A binder for this site on small ribosomal subunit protein uS19 faces mixed chemistry: it must cover greasy leucine, isoleucine, valine and proline side chains while accommodating the charged aspartates and lysines among them. The binder here is a nanobody, numbered sequentially along its chain. All structures and outcomes are computed, and none is measured.

Target: MARAVWKGPFVDPSLLKKIGKLKDQSTKKPIKTWARNSTITPDFVGISFLIHNGKKFIPITISDEMVGHKLGEFAPTRQFAGHTPADKKAAAEKTPASKPGEKK

Starting binder: QVQLVESGGGLVQPGGSLRLSCAASGFTFSDYNMNWYRQVPGQGLEWVTSIRYSGTIYYADSVKGRFTVSRDNPKSTVSLQMNSLKPEDTGVYYCMAMDRSYNLELHWGQGTQVTVSS

A model of the two together, with the target as the first chain:
Amino acid sequence: MARAVWKGPFVDPSLLKKIGKLKDQSTKKPIKTWARNSTITPDFVGISFLIHNGKKFIPITISDEMVGHKLGEFAPTRQFAGHTPADKKAAAEKTPASKPGEKK
Amino acid sequence: QVQLVESGGGLVQPGGSLRLSCAASGFTFSDYNMNWYRQVPGQGLEWVTSIRYSGTIYYADSVKGRFTVSRDNPKSTVSLQMNSLKPEDTGVYYCMAMDRSYNLELHWGQGTQVTVSS
């Protein structure tokens, strides 16, 4: 098993490979991934993902302010009262309004 | 047909500097977003910096203020100036190109070794 937690800006190579395969699709479908510890790079902006949270896939489209964060930050393993996957994801509740390293 | 060739790696002491270069061929360079990644011993692949076709630049937090990326579209090159190097910057540095168009093709270089050690 690879190390459980990467401290640096790890990027899953298999995820990059899946992104490269989007060129073969006439419609850019969301990419399913389990790589919660993969860093969001600028090349991900505008790409839609289905990020597995341990139970189900959480849909998200990458925006510019997400760059530098991990995919798993936007697919929490716990959700409010079982009604919306909206991921206002308890992240707003558990993290600052801006992600670490984004305050200038 | 597509080639990305990195150069400029080497052995340097902590606090030192290196300048990496990536020469590209086989594609329309100005239409590609260019990236630097590094493979860290025992860790995995890490994103370092990106410079988009538009010239917009992004850095990983760990290298901000120390690294400077630039591109020269007429020469089809991207460069990475690395200052104030630390042992944790050790790794194989890869240039990566990703097509900004709807094709989203990506291409990798072979890598250049950077070692920061006293």

Each round edits the incumbent, the best design so far, and is compared with it.

Q: In round 1, the binder's CDR1 residue Asn35 hydrogen-bonds to target Asp43. Does N35Q affect binding?

A: It seems to: predicted binding weakens, and the edit is dropped. No reliable pose emerges. Glutamine keeps the amide, but its extra carbon may misplace it.

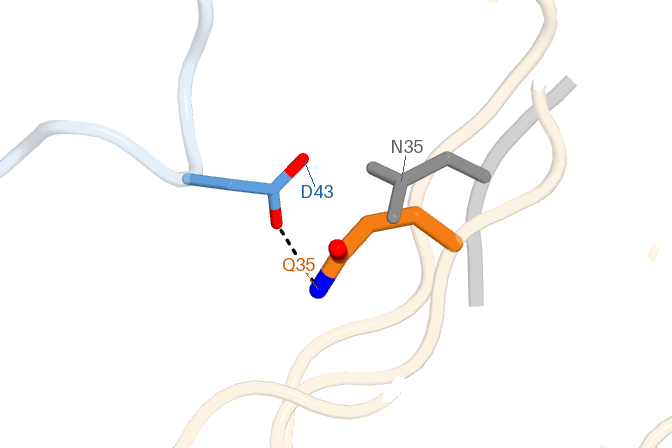
N35Q near target Asp43, with the old side chain gray, the new one orange and the target blue. Here and below, any dashes link polar atoms that lie close in one sampled model; the text counts only contacts that most of the models share.

Q: Round 2 tries N35D at the same partner of target Asp43. Is it affinity-enhancing, affinity-reducing or affinity-neutral?

A: Affinity-reducing, by prediction, so Asn35 stays. The pose is uncertain. Aspartate matches asparagine's size, but probably sets one negative charge against another.

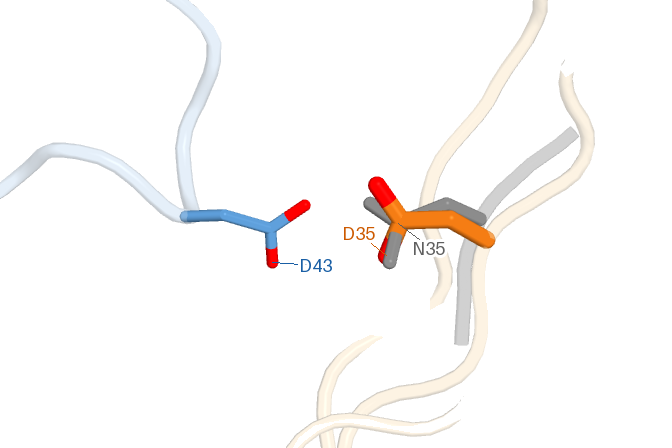
N35D near target Asp43.

Q: Leu106, in the binder's CDR3, rests on target Leu16 and Gly20. Suppose round 3 introduces L106W. What happens?

A: Predicted binding weakens sharply, and the edit is rejected. The model finds no convincing arrangement, perhaps because tryptophan is too bulky against this helix.

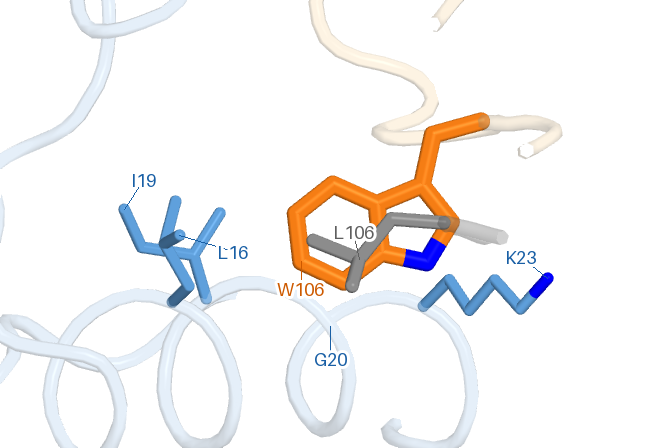
L106W with target Leu16, Ile19, Gly20 and Lys23.

Q: In the binder's CDR3, Met98 lies against target Ile19 and Asp43, while Ser101 has no lasting contact. Consider M98F with S101G in round 4. Do they raise, lower or preserve binding?

A: They raise predicted binding, and both join the incumbent. Phe98 keeps the same partners and Gly101 has none. Binder Arg100 gains a hydrogen bond to target Val45's backbone, while binder Arg52 loses its salt bridge to target Asp43. Firmer ring packing or a more flexible loop could help, but neither edit is tested alone.

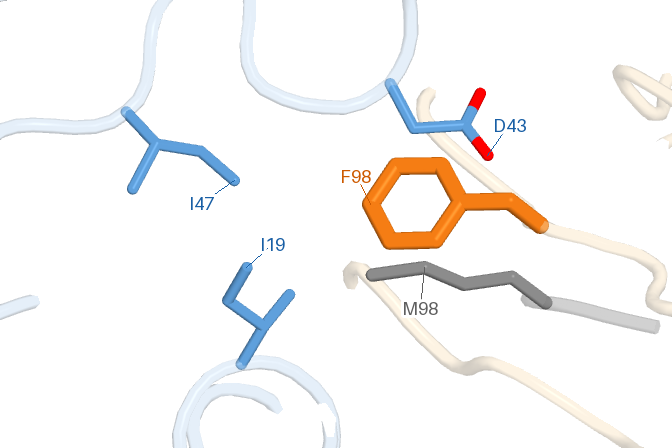
M98F with target Ile19, Asp43 and Ile47.

Q: The binder's CDR3 residue Asn103 leans on target Lys23, and their backbones share a hydrogen bond. Does N103P, in round 5, affect binding?

A: It seems to: modelled binding weakens, so Asn103 stays. Pro103 only grazes target Ile19, and binder Arg100 loses its bond to target Val45. Proline lacks a backbone NH and may bend the loop unfavorably here.

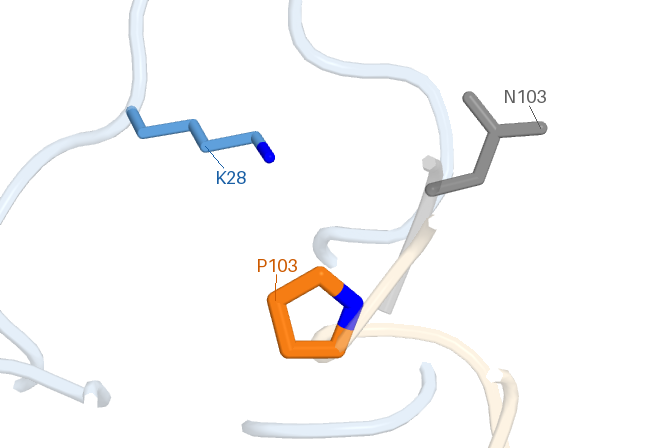
N103P near target Lys28, with the old binder laid onto the new pose.

Q: The binder's Arg52, in CDR2, touches target Pro42 and hydrogen-bonds to its backbone; its Leu106 now meets target Ile19 and Gly20. How would you categorise round 6, R52M with L106S?

A: Strongly affinity-reducing in the model, and neither is kept. No trustworthy pose results. Methionine gives up arginine's hydrogen bonding and serine gives up leucine's greasy surface; either could be responsible.

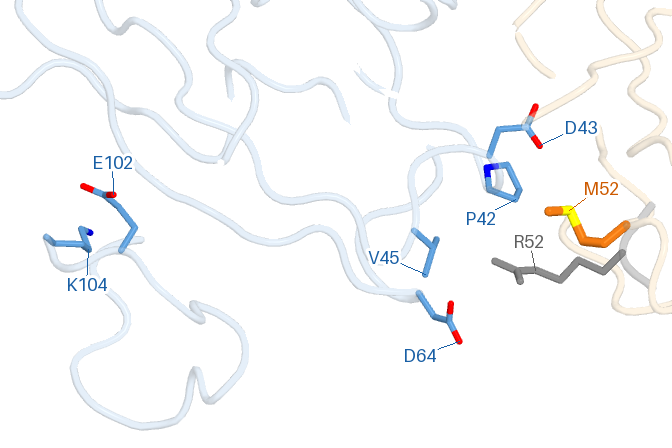
R52M with target Pro42, Asp43, Val45, Asp64, Glu102 and Lys104.

Q: Suppose round 7 introduces L106I, where the binder's leucine covers target Ile19 and Gly20. What happens?

A: Predicted binding improves, and Ile106 enters the incumbent. Its partners are unchanged, so contacts do not explain the gain. Isoleucine's branching may simply fit the helix better.

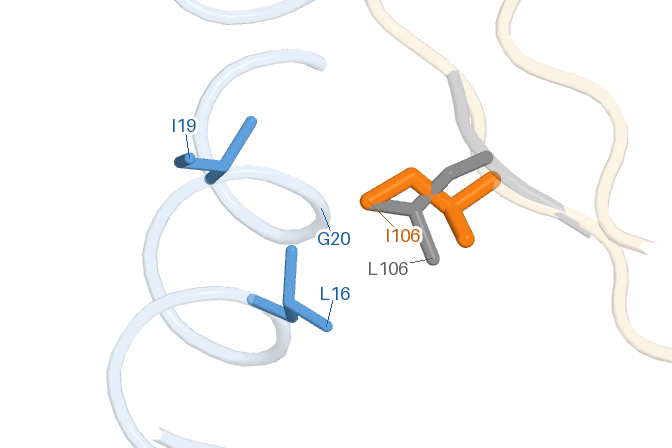
L106I with target Leu16, Ile19 and Gly20.

Q: In this incumbent, binder Asn103 only brushes target Lys23. Consider N103M for round 8. Which way does binding move?

A: Predicted binding is about the same, and the incumbent stands. Methionine makes equally faint contact, suggesting that backbone shape matters more here than the side chain.

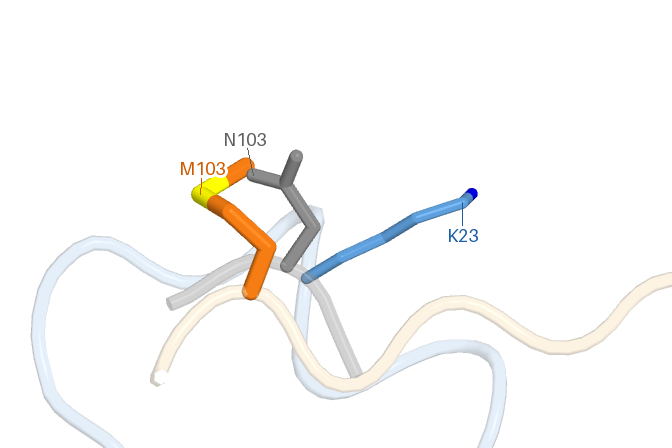
N103M near target Lys23.

Q: Binder Arg52 holds target Pro42 by packing and a backbone hydrogen bond, and now salt-bridges target Asp64. Its CDR2 neighbour Tyr58 covers target Pro42 and Val67 and hydrogen-bonds to Asp64. Does round 9, R52L with Y58R, affect binding?

A: It seems to: computed binding weakens, and both edits are dropped. The packing survives, but all three polar links vanish. That is the likely cost, though it cannot be divided between the edits.

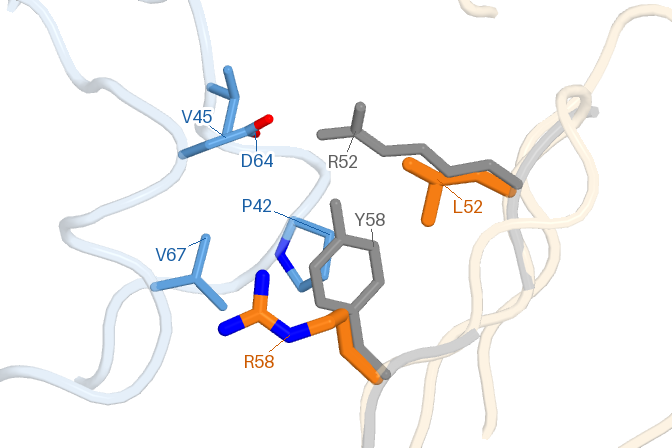
Y58R and R52L with target Pro42, Val45, Asp64 and Val67.

Q: Round 10 tries Y58D alone, replacing the binder tyrosine that spans target Pro42, Val67 and Asp64. Which category fits?

A: Affinity-reducing, as modelled, so Tyr58 stays. Asp58 still touches target Pro42 and Val67 but makes no bond to Asp64, which may repel it. Binder Arg52 also loses its hydrogen bond to target Pro42.

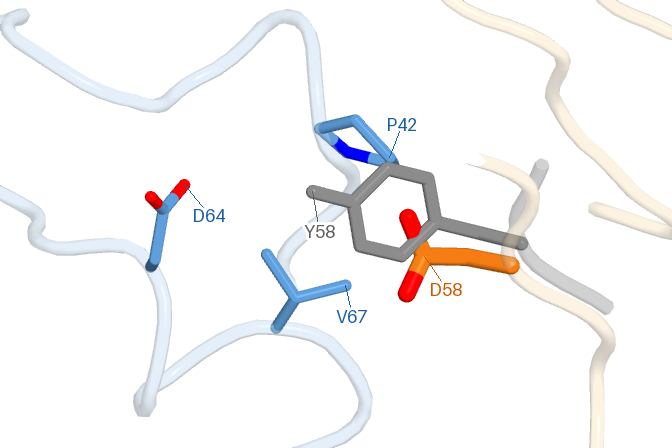
Y58D with target Pro42, Asp64 and Val67.

Q: Binder Phe98 sits against target Ile19 and Asp43. Suppose round 11 introduces F98E. What follows?

A: Predicted binding falls steeply, and the edit is discarded. The pose is unresolved. A carboxylate probably suits neither the greasy isoleucine nor the like-charged aspartate.

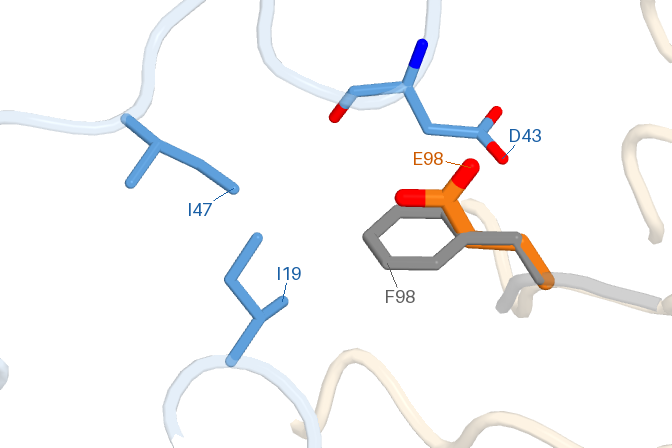
F98E with target Ile19, Asp43 and Ile47, the variant laid onto the earlier design's pose.

Q: Leu104, in the binder's CDR3, contacts target Leu22 and Lys28. Consider L104Y in round 12. Does it raise, lower or preserve binding?

A: It raises predicted binding and joins the incumbent. Tyr104 keeps both partners and reaches target Ile47, although binder Ile106 loses touch with target Ile19. The larger ring plausibly covers more nonpolar surface.

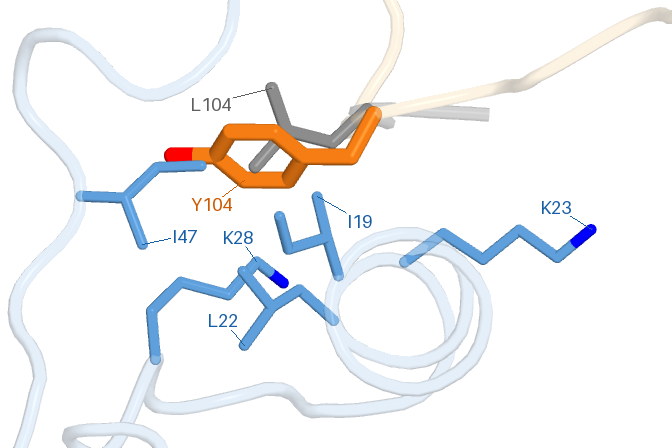
L104Y with target Ile19, Leu22, Lys23, Lys28 and Ile47.

Q: Thr56, in the binder's CDR2, has no regular target partner. Does T56K, in round 13, affect binding?

A: It doesn't appear to: the prediction is about level, and Thr56 stays. Lys56 forms a salt bridge with target Asp64 while binder Arg52 loses its own, so one bridge seems merely to replace another.

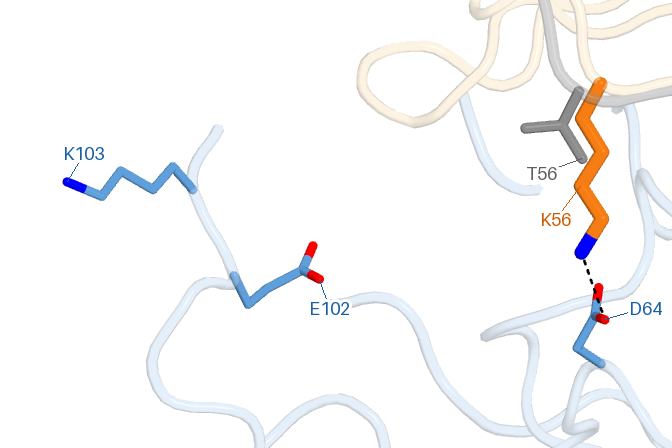
T56K with target Asp64, Glu102 and Lys103.

Q: The binder's CDR1 residue Asn33 hydrogen-bonds to target Asp43. How would you categorise N33H in round 14?

A: Affinity-reducing, by prediction, and it is not kept. His33 hardly meets target Asp43, perhaps because its ring cannot match the amide's geometry. Binder Arg52 gains packing against target Pro42 but loses its bridge to Asp64.

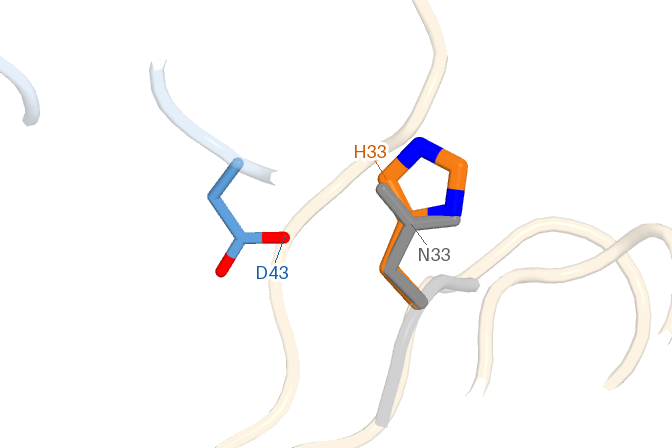
N33H near target Asp43.

Q: Binder Tyr58 lies across target Pro42, Asp64 and Val67, hydrogen-bonding to the aspartate. Suppose round 15 introduces Y58N. What happens?

A: Predicted binding drops heavily, and the incumbent stands. No dependable pose appears. Asparagine can donate a hydrogen bond, but probably lacks tyrosine's reach and breadth.

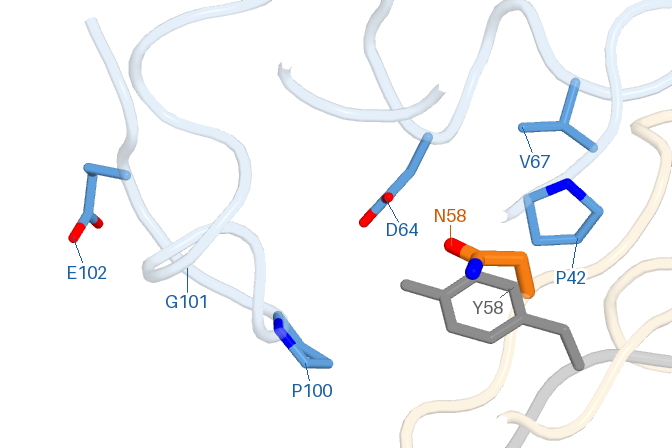
Y58N with target Pro42, Asp64, Val67, Pro100, Gly101 and Glu102.

Q: Consider Y58K in round 16, replacing that same binder ring over target Pro42, Asp64 and Val67. Which way does binding move?

A: Far lower, as modelled, so Tyr58 stays. The pose shifts: Lys58 touches target Pro42 and Val67 without bonding to Asp64, and binder Arg52 loses its hydrogen bond to target Pro42. Opposite charge apparently cannot replace a well-placed ring and hydroxyl.

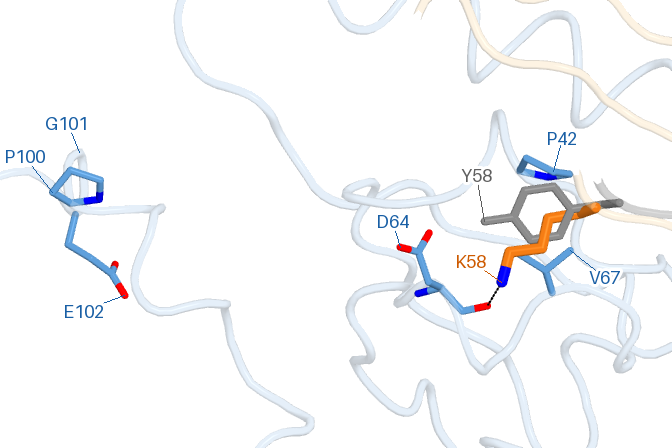
Y58K with target Pro42, Asp64, Val67, Pro100, Gly101 and Glu102.

Q: Round 17 tries N35R, where the binder's asparagine hydrogen-bonds to target Asp43. Does it affect binding?

A: It seems to: predicted binding is much weaker, and the edit is dropped. The pose is again uncertain. Together with glutamine and aspartate, arginine suggests that this spot needs a short, neutral donor.

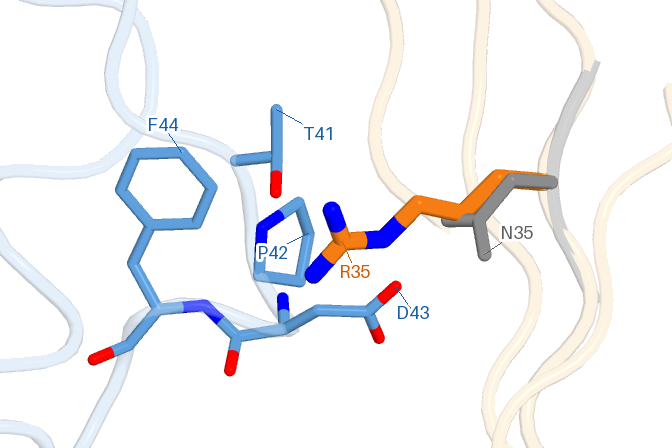
N35R with target Thr41, Pro42, Asp43 and Phe44, the variant laid onto the earlier design's pose.

Q: Binder Tyr58 covers target Pro42 and Val67 and bonds to Asp64; binder Tyr104 covers target Leu22, Lys28 and Ile47. Which category fits round 18, Y58L with Y104N?

A: Strongly affinity-reducing in the model, and neither is kept. Leu58 retains target Pro42 and Val67 but loses Asp64, while Asn104 only skims target Ile19, Gly20 and Leu22. The binder's framework residues Gln43 and Leu45 also lose their packing against target Trp6 and Pro13, respectively. Losing either ring could contribute.

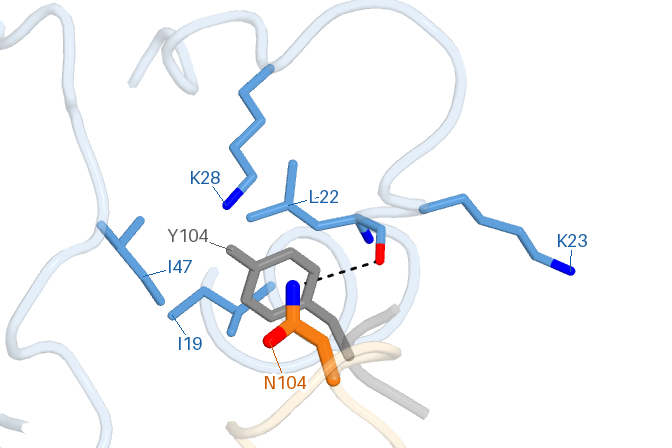
Y104N with target Ile19, Leu22, Lys23, Lys28 and Ile47.

Q: Tyr102, in the binder's CDR3, makes no persistent target contact. Suppose round 19 introduces Y102P. What happens?

A: Predicted binding improves, and this becomes the incumbent. Pro102 touches target Lys23 and Lys28 only lightly, but binder Tyr104 gains contact with Lys23. Proline may hold the loop in a helpful shape.

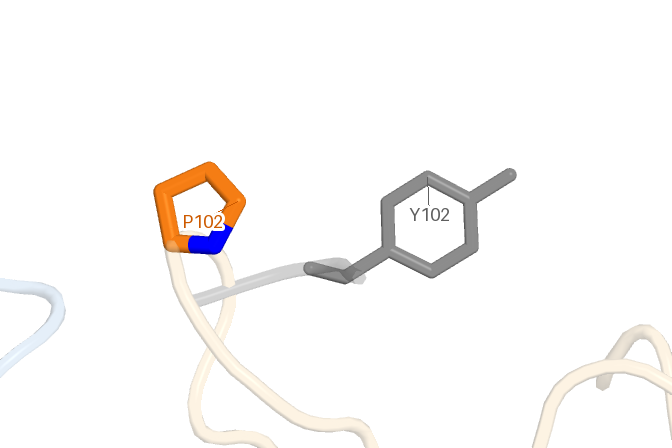
Y102P, with the old binder laid onto the new pose and no target residue close enough to draw.

The best design carries M98F, S101G, Y102P, L104Y and L106I. It is predicted to bind far better than the start, with a confidently modelled interface.

Final binder: QVQLVESGGGLVQPGGSLRLSCAASGFTFSDYNMNWYRQVPGQGLEWVTSIRYSGTIYYADSVKGRFTVSRDNPKSTVSLQMNSLKPEDTGVYYCMAFDRGPNYEIHWGQGTQVTVSS

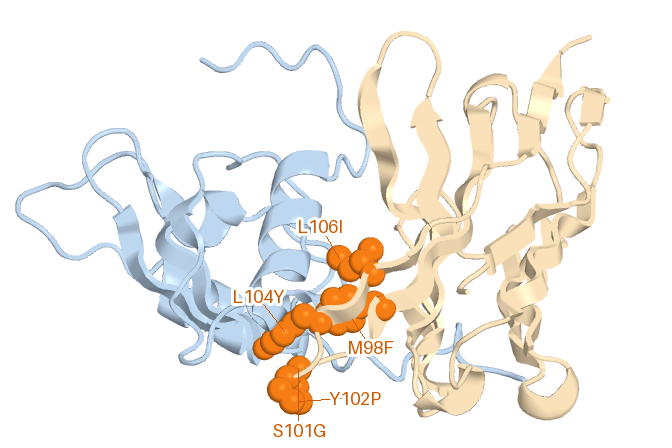
The final complex, with the target pale blue, the binder pale orange and side chains that differ from the start as orange spheres.

For this target, the predictions favor short, neutral donors at binder Asn33 and Asn35, facing target Asp43. They favor binder Tyr58, whose ring and hydroxyl span target Pro42, Val67 and Asp64, alongside binder Arg52, though that arginine is never edited alone. In the binder's CDR3, they favor tyrosine at 104 over target Leu22 and Ile47, isoleucine at 106 against target Gly20, and proline at 102. Phenylalanine at binder 98 also suits target Ile19, but shares its credit with binder Gly101.

The unedited framework supplies the rest: binder Leu45 and Trp47 form backbone hydrogen bonds with target Val11 and Pro9, and binder Tyr37 and Trp108 cover target Leu16. The predictions discourage acids facing either target aspartate, longer side chains at binder 35, histidine at 33, replacing the tyrosine at 58, proline at 103 and tryptophan at 106.